The surface that the binder covered was mostly helical, running from a nonpolar patch of phenylalanine, isoleucine and methionine to a stretch where leucines lay among charged side chains. It belonged to the C-terminal knotted domain of ketol-acid reductoisomerase (KARI) from Pyrococcus abyssi.

Target sequence: TFKDETESDLIGEQLVLVGGLIELIKKGFEVLVELGYPPELAYFEACNEAKLIMDLIYERGFTGMLKAVSDTAKYGGLTVGPKVIDDHVKENMKKFAERVRSGEFAKEWISKADKASEVLEELMKPIEEHEIEKVGRFIRKMSGLE

Starting minibinder, 91 residues: STPEEEEARLFKIYMVMLNVLIGKLKFILSMIKRNKNKNDIIKETEKTVKELIKQAKKVEKTAKNAEDLLVATILLFFKYLKAKKAFLFNQ

Predicted structure:
Amino acid sequence: TFKDETESDLIGEQLVLVGGLIELIKKGFEVLVELGYPPELAYFEACNEAKLIMDLIYERGFTGMLKAVSDTAKYGGLTVGPKVIDDHVKENMKKFAERVRSGEFAKEWISKADKASEVLEELMKPIEEHEIEKVGRFIRKMSGLE
Amino acid sequence: STPEEEEARLFKIYMVMLNVLIGKLKFILSMIKRNKNKNDIIKETEKTVKELIKQAKKVEKTAKNAEDLLVATILLFFKYLKAKKAFLFNQ
């Protein structure tokens, strides 16, 4: 139905496409920098190269992507990934999916309609000011030099 | 810290980044050499990776300041990723 289509879009983007992906990439970058790696290297490792992995998944599925990467990447990804994105993460995903299905998310968002622009500006500030975005702007600017 | 101390700190940091890139290039080259499929794209990619290693080592020996080192390293990193994509998609 129309209701089901709207729900799946909201759930998919909150959990994965807009919300989850940004937070995963951002936190991976933060860990690398906190361990002492150059932010520019962290950007390539956690963010820029993710596109190559997604391109492989898109064209060949998970198995095809895994067959293409090194044995070390395969082993590390398959043993660490489920421990980082574990059942606790999935339980959080279920909680927020239910907020969409119950209408609670919609009520919350509607209640902010009068000042939506201001609310979004405040939510975007941590991203705009994050070191990953500052470094990313510099690196993206240089991408035209090849 | 003084401007000279900050420059030395950044140079050291960006040299770490370059050395990581050299390692990545050597690793992908080893994967290419072990690959059984030797089509034209793979052969050309091998040549490119060998040249990138040569260029990266030249930067390592000749870089004079942190900014030039960083810029050269980022440019080489993009070339590495292009070569890596060519290999992974055509192996």

All structures here were modelled, and all binding outcomes were predicted from those models rather than measured.

Helix 1 of the binder lay against target residues P38, E40, L41, F44, E45 and S70. Helix 3 ran from the target's F44, F138, I139 and M142, past E49, L52 and D55, to R60 and A68. Each mutant was made from the running best, initially the starting design, and compared with it.

V71I/I74V was predicted to improve binding slightly, and became the running best. On helix 3, binder residue 71 still touched target M142, while the shortened residue 74 kept target F44 and M142 and exchanged F138 for I139. Binder Y14 also reached target E40, and binder F78 reached M142. The nonpolar patch may have been filled more comfortably, but neither mutation was tested separately.

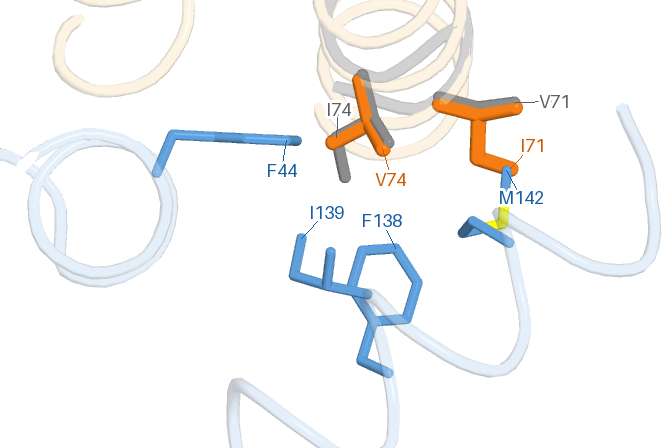
V71I/I74V is shown with target F44, F138, I139 and M142, with old side chains in gray, new ones in orange and target residues in blue. In every panel, a dashed line is a polar contact in that particular model; only those that persist from model to model count as bonds in the text.

With K85M, binding was expected to fall far below the running best. The lysine on helix 3 had formed a salt bridge with target D55, despite lying near the like charge of target K51. Methionine kept the contact with target L52 but offered nothing to the carboxylate. Losing that pairing apparently outweighed any relief from repulsion.

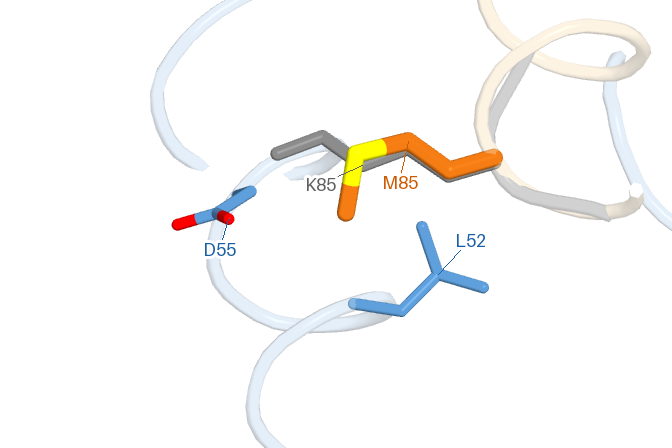
K85M is shown with target L52 and D55.

Next came K79Y/L88W, which greatly diminished predicted binding. On helix 3, K79 had only grazed target E146, and tyrosine found no lasting partner. W88 kept the backbone hydrogen bond to target R60, added one to the backbone of A68, and spread across L52, I53, L56, A68 and V69. However, binder I13, F78 and L81 lost touch with target P38, M142 and E49, respectively. The large ring may have won local contacts by unsettling the wider fit, although its effect could not be separated from that of K79Y.

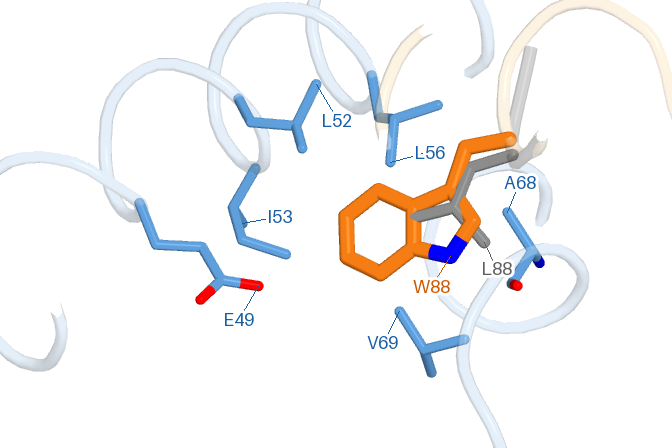
L88W is shown with target E49, L52, I53, L56, A68 and V69.

Taken as a whole, M17L/I71W was predicted to bind far less tightly than the running best. The flexible M17 on helix 1 had spanned target E40, L41 and F44, whereas the branched leucine reached only L41. W71 kept target M142 and added L145, but binder V74 lost target I139 and binder F78 lost M142. Shorter reach at 17, crowding at 71, or both could have been responsible.

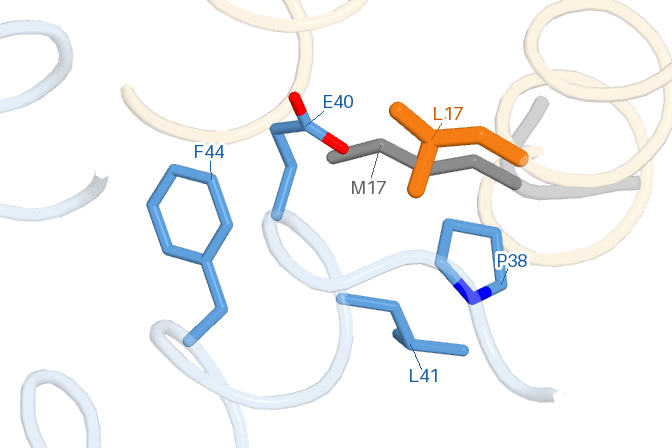
M17L is shown with target P38, E40, L41 and F44.

K85Y made no clear difference to predicted binding, so lysine stayed. Tyrosine rested against target L52 and D55 and replaced the salt bridge with a hydrogen bond to D55. Set beside methionine, this suggested that the aspartate needed a polar partner, though not necessarily a charged one.

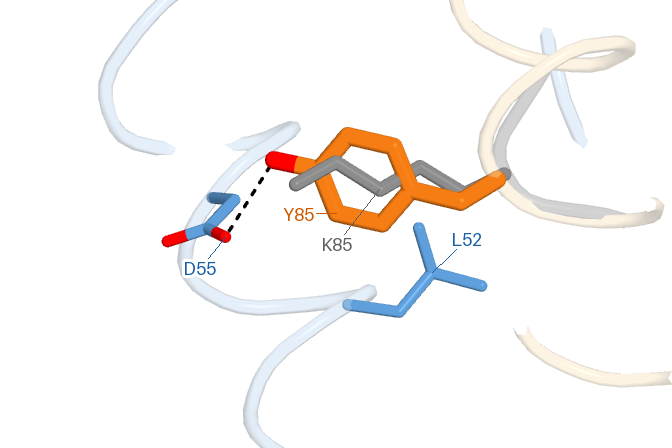
K85Y is shown with target L52 and D55.

Once K84Y was introduced, binding was expected to decrease relative to the running best. Both side chains at this helix 3 position touched target L52, but only lysine formed a salt bridge with target E49. Binder K24 picked up a bridge to E49, which seemingly did not compensate, and some packing was lost elsewhere, including that of binder V74 against target I139.

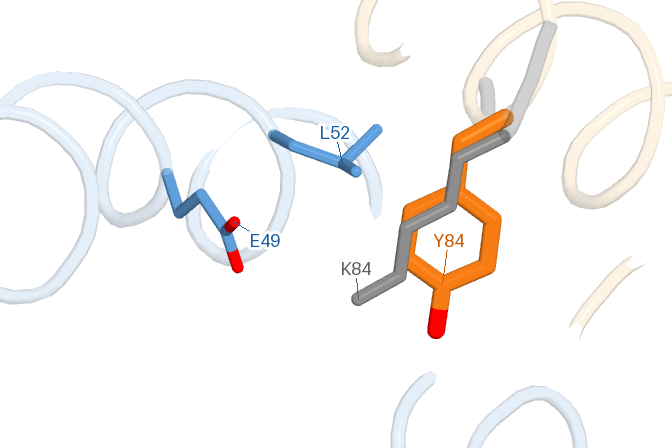
K84Y is shown with target E49 and L52.

Q91W was examined in the binder's terminal loop, and it diminished predicted binding. Glutamine had made a hydrogen bond to the backbone of target A68, whereas tryptophan merely leaned on that residue. Binder M31 also lost target S70. A flexible polar side chain probably suited this edge better than a bulky ring.

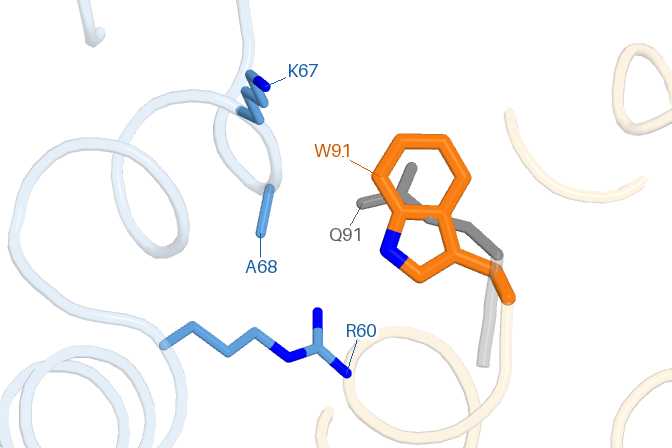
Q91W is shown with target R60, K67 and A68.

As a pair, V74G/L81R was predicted to bind much less tightly than the running best. Glycine removed the side chain that had sat among target F44, I139 and M142. Farther along helix 3, arginine gave up the leucine's contact with F44, while gaining hydrogen bonds to target N48, a salt bridge with E49 and packing against L52. These gains apparently could not replace the lost nonpolar packing, and glycine may also have loosened the helix. Each mutation's share remained unknown.

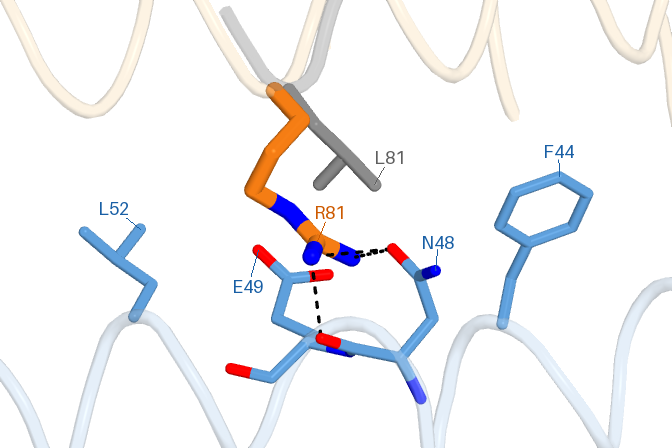
L81R is shown with target F44, N48, E49 and L52.

K85R slightly improved predicted binding and was carried forward. Arginine preserved the salt bridge with target D55 and the contact with L52, and it still lay near K51. What it added was packing against D55, so its broad, flat charged group may have met the aspartate more snugly.

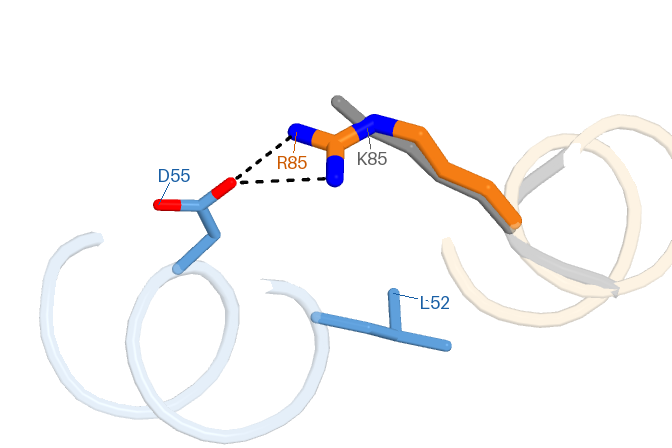
K85R is shown with target L52 and D55.

With F78L, binding was expected to slip slightly below the running best. The phenylalanine on helix 3 had covered target F44, I139, M142, S143 and E146, of which leucine retained only F44 and M142. Keeping that nonpolar core, together with a new salt bridge from binder K82 to target E146, may have limited the cost.

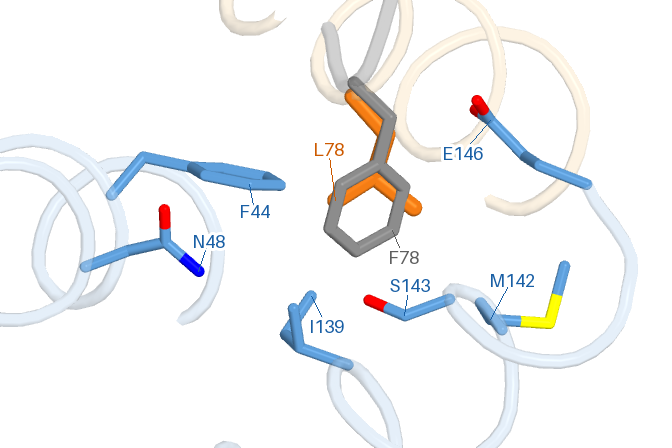
F78L is shown with target F44, N48, I139, M142, S143 and E146.

Q91R was examined next, and predicted binding was essentially unaffected. Arginine touched target A68 and, unlike tryptophan, kept the hydrogen bond to its backbone. This fitted a preference for a flexible hydrogen bond donor at the tail, with no evident reward for charge. Glutamine stayed.

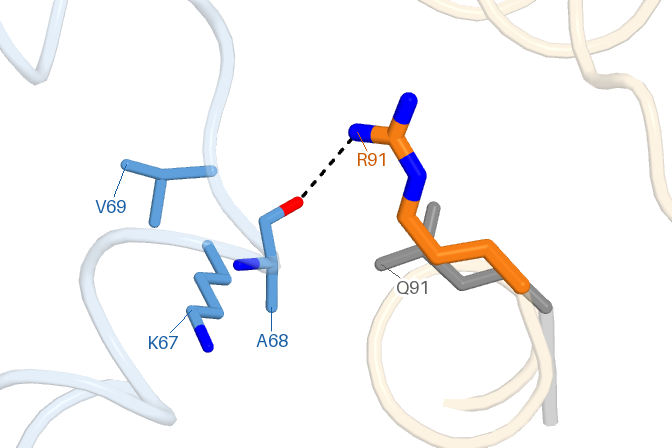
Q91R is shown with target K67, A68 and V69.

Taken alone, F77W was predicted to bind about as tightly as the running best, and was not kept. Either ring at this helix 3 position lay against target L41 and F44. There seemed to be room for the larger one, but it found no new partner.

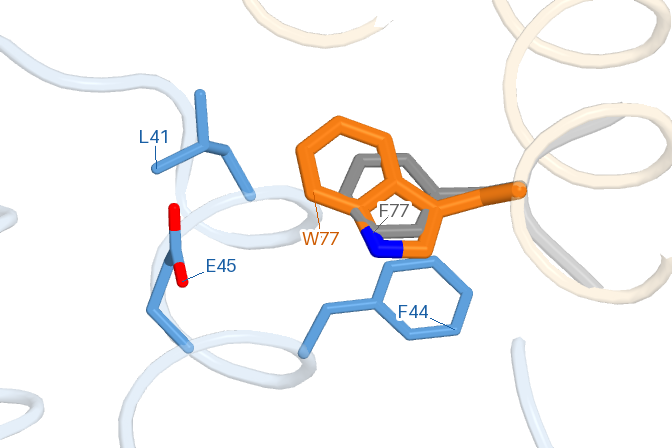
F77W is shown with target L41, F44 and E45.

I13S improved predicted binding and joined the running best. The isoleucine on helix 1 had rested on P38, in a target loop, and serine hardly reached it. No other contact changed, so the contacts did not explain the gain.

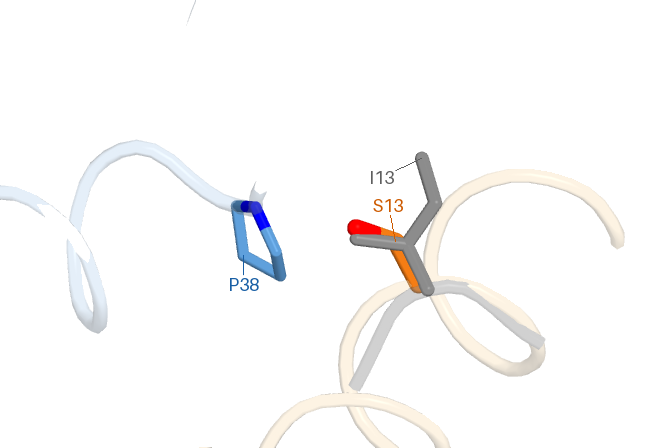
I13S is shown with target P38.

Once F89M was made, binding was expected to stay level with the running best, which kept its phenylalanine. Near the end of helix 3, methionine lost target L52 but retained D55, L56, E59 and the backbone hydrogen bond to R60, so a long nonpolar chain seemed sufficient. Binder Q91 also lost its hydrogen bond to target A68, a caution against blaming the Q91W result on that bond alone.

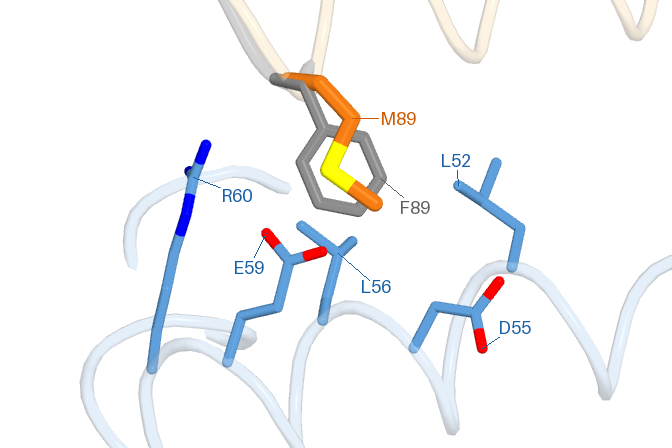
F89M is shown with target L52, D55, L56, E59 and R60.

Then L81Y was examined, and predicted binding was diminished. Leucine had touched target F44 and E49. Tyrosine kept E49, reached L52 and made a hydrogen bond to its backbone, but left F44. As in the mutant carrying arginine here, new polar bonds accompanied a poorer outcome, suggesting that this position served best by covering F44.

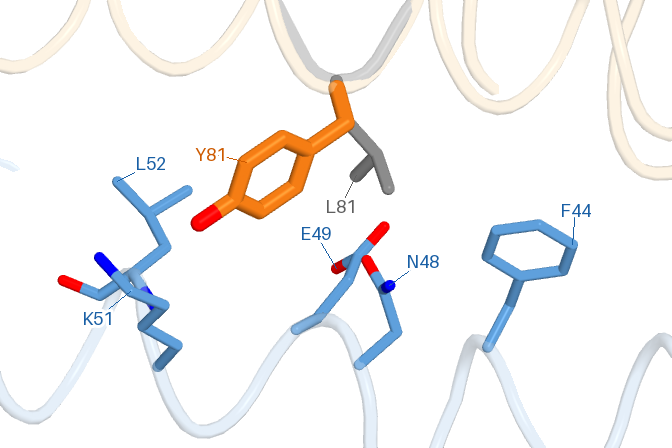
L81Y is shown with target F44, N48, E49, K51 and L52.

On its own, R85F was predicted to bind less tightly than the running best. Phenylalanine held on to target L52 but lost both the salt bridge and the packing with D55. Tyrosine, which differs only by a hydroxyl, had earlier matched lysine, so the comparison again pointed to the value of a polar bond to D55.

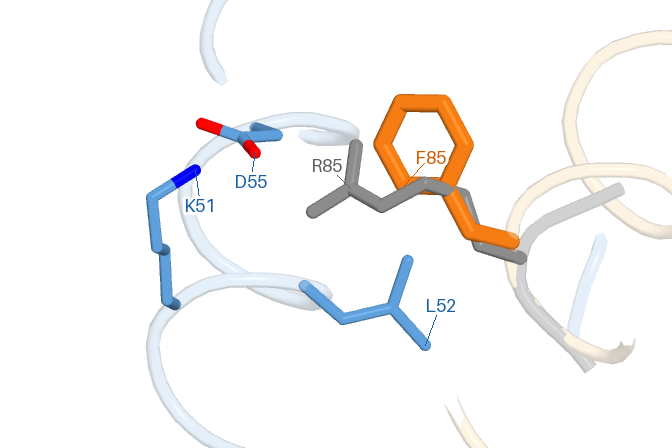
R85F is shown with target K51, L52 and D55.

K82E made no appreciable difference to predicted binding and was not retained. Neither lysine nor glutamate at this helix 3 position stayed in contact with the target, which probably explained why a full reversal of charge was tolerated.

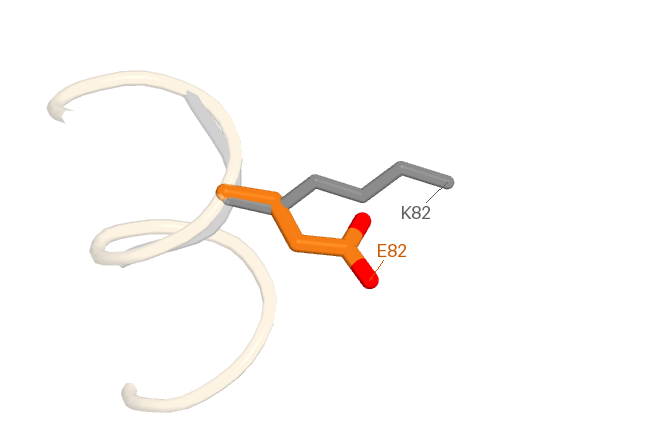
K82E is shown with no target residue near enough to be drawn.

With F77W/R85K, binding was expected to decrease relative to the running best. W77 still lay against target L41 and F44, while K85 kept the salt bridge with target D55 but lost arginine's packing on it. Binder Q91 also lost its hydrogen bond to target A68. Before I13S was present, F77W had been neutral and lysine only slightly behind arginine, so the return to lysine probably contributed without clearly accounting for the whole drop.

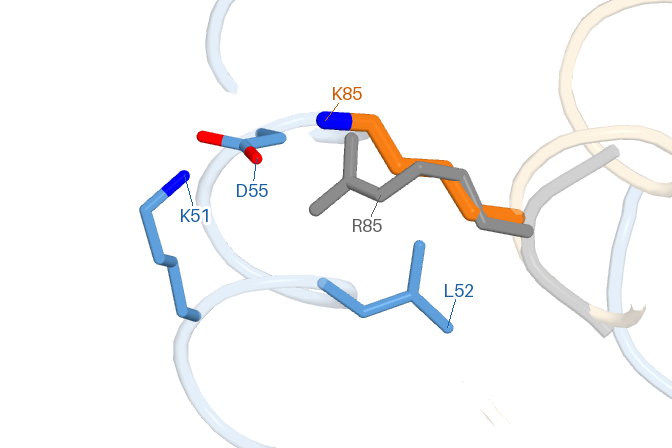
R85K is shown with target K51, L52 and D55.

The best design overall carried I13S/V71I/I74V/K85R. It was predicted to bind far better than the starting design, and its interface was modelled with confidence.

Final sequence: STPEEEEARLFKSYMVMLNVLIGKLKFILSMIKRNKNKNDIIKETEKTVKELIKQAKKVEKTAKNAEDLLIATVLLFFKYLKAKRAFLFNQ

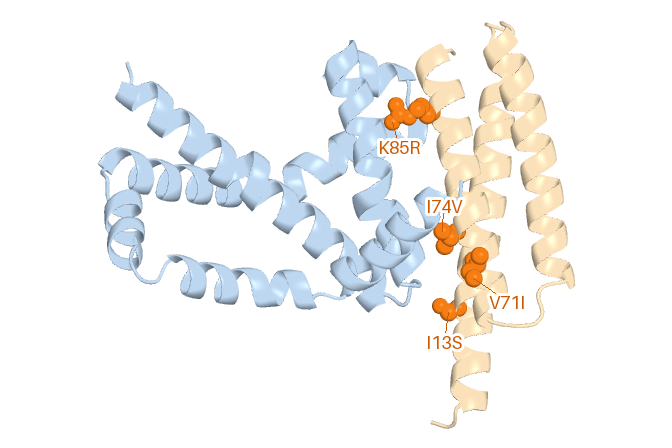
The whole final complex is shown with the target in pale blue, the binder in pale orange and the side chains that differ from the start as orange spheres.

The predictions favored a binder that covered the target's L41, F44, I139 and M142 with well-fitted nonpolar side chains. On the binder, that meant methionine at 17, isoleucine and valine at 71 and 74, an aromatic ring at 77, phenylalanine by a small margin at 78, and leucine at 81. The evidence for 17, 71 and 74 came only from paired mutations. Beside target P38, serine was preferred to isoleucine at binder position 13, for reasons that remained unclear.

Along the charged stretch, the predictions favored side chains that could lie on target L52 while satisfying a nearby carboxylate: lysine at binder position 84 for target E49, and arginine at 85 for target D55, with lysine or tyrosine close behind. Binder position 89 accepted phenylalanine or methionine, 91 accepted glutamine or arginine, and 82 tolerated either charge.

They disfavored leaving target D55 without a polar partner, removing the salt bridge from binder K84, trading packing on target F44 for hydrogen bonds, and placing tryptophan at binder position 91. Tryptophan at 71 or 88 and glycine at 74 also warranted caution, each having appeared in a pair that fared far worse. Against this target, added contacts were a poor guide to predicted binding when they came at the expense of the existing fit.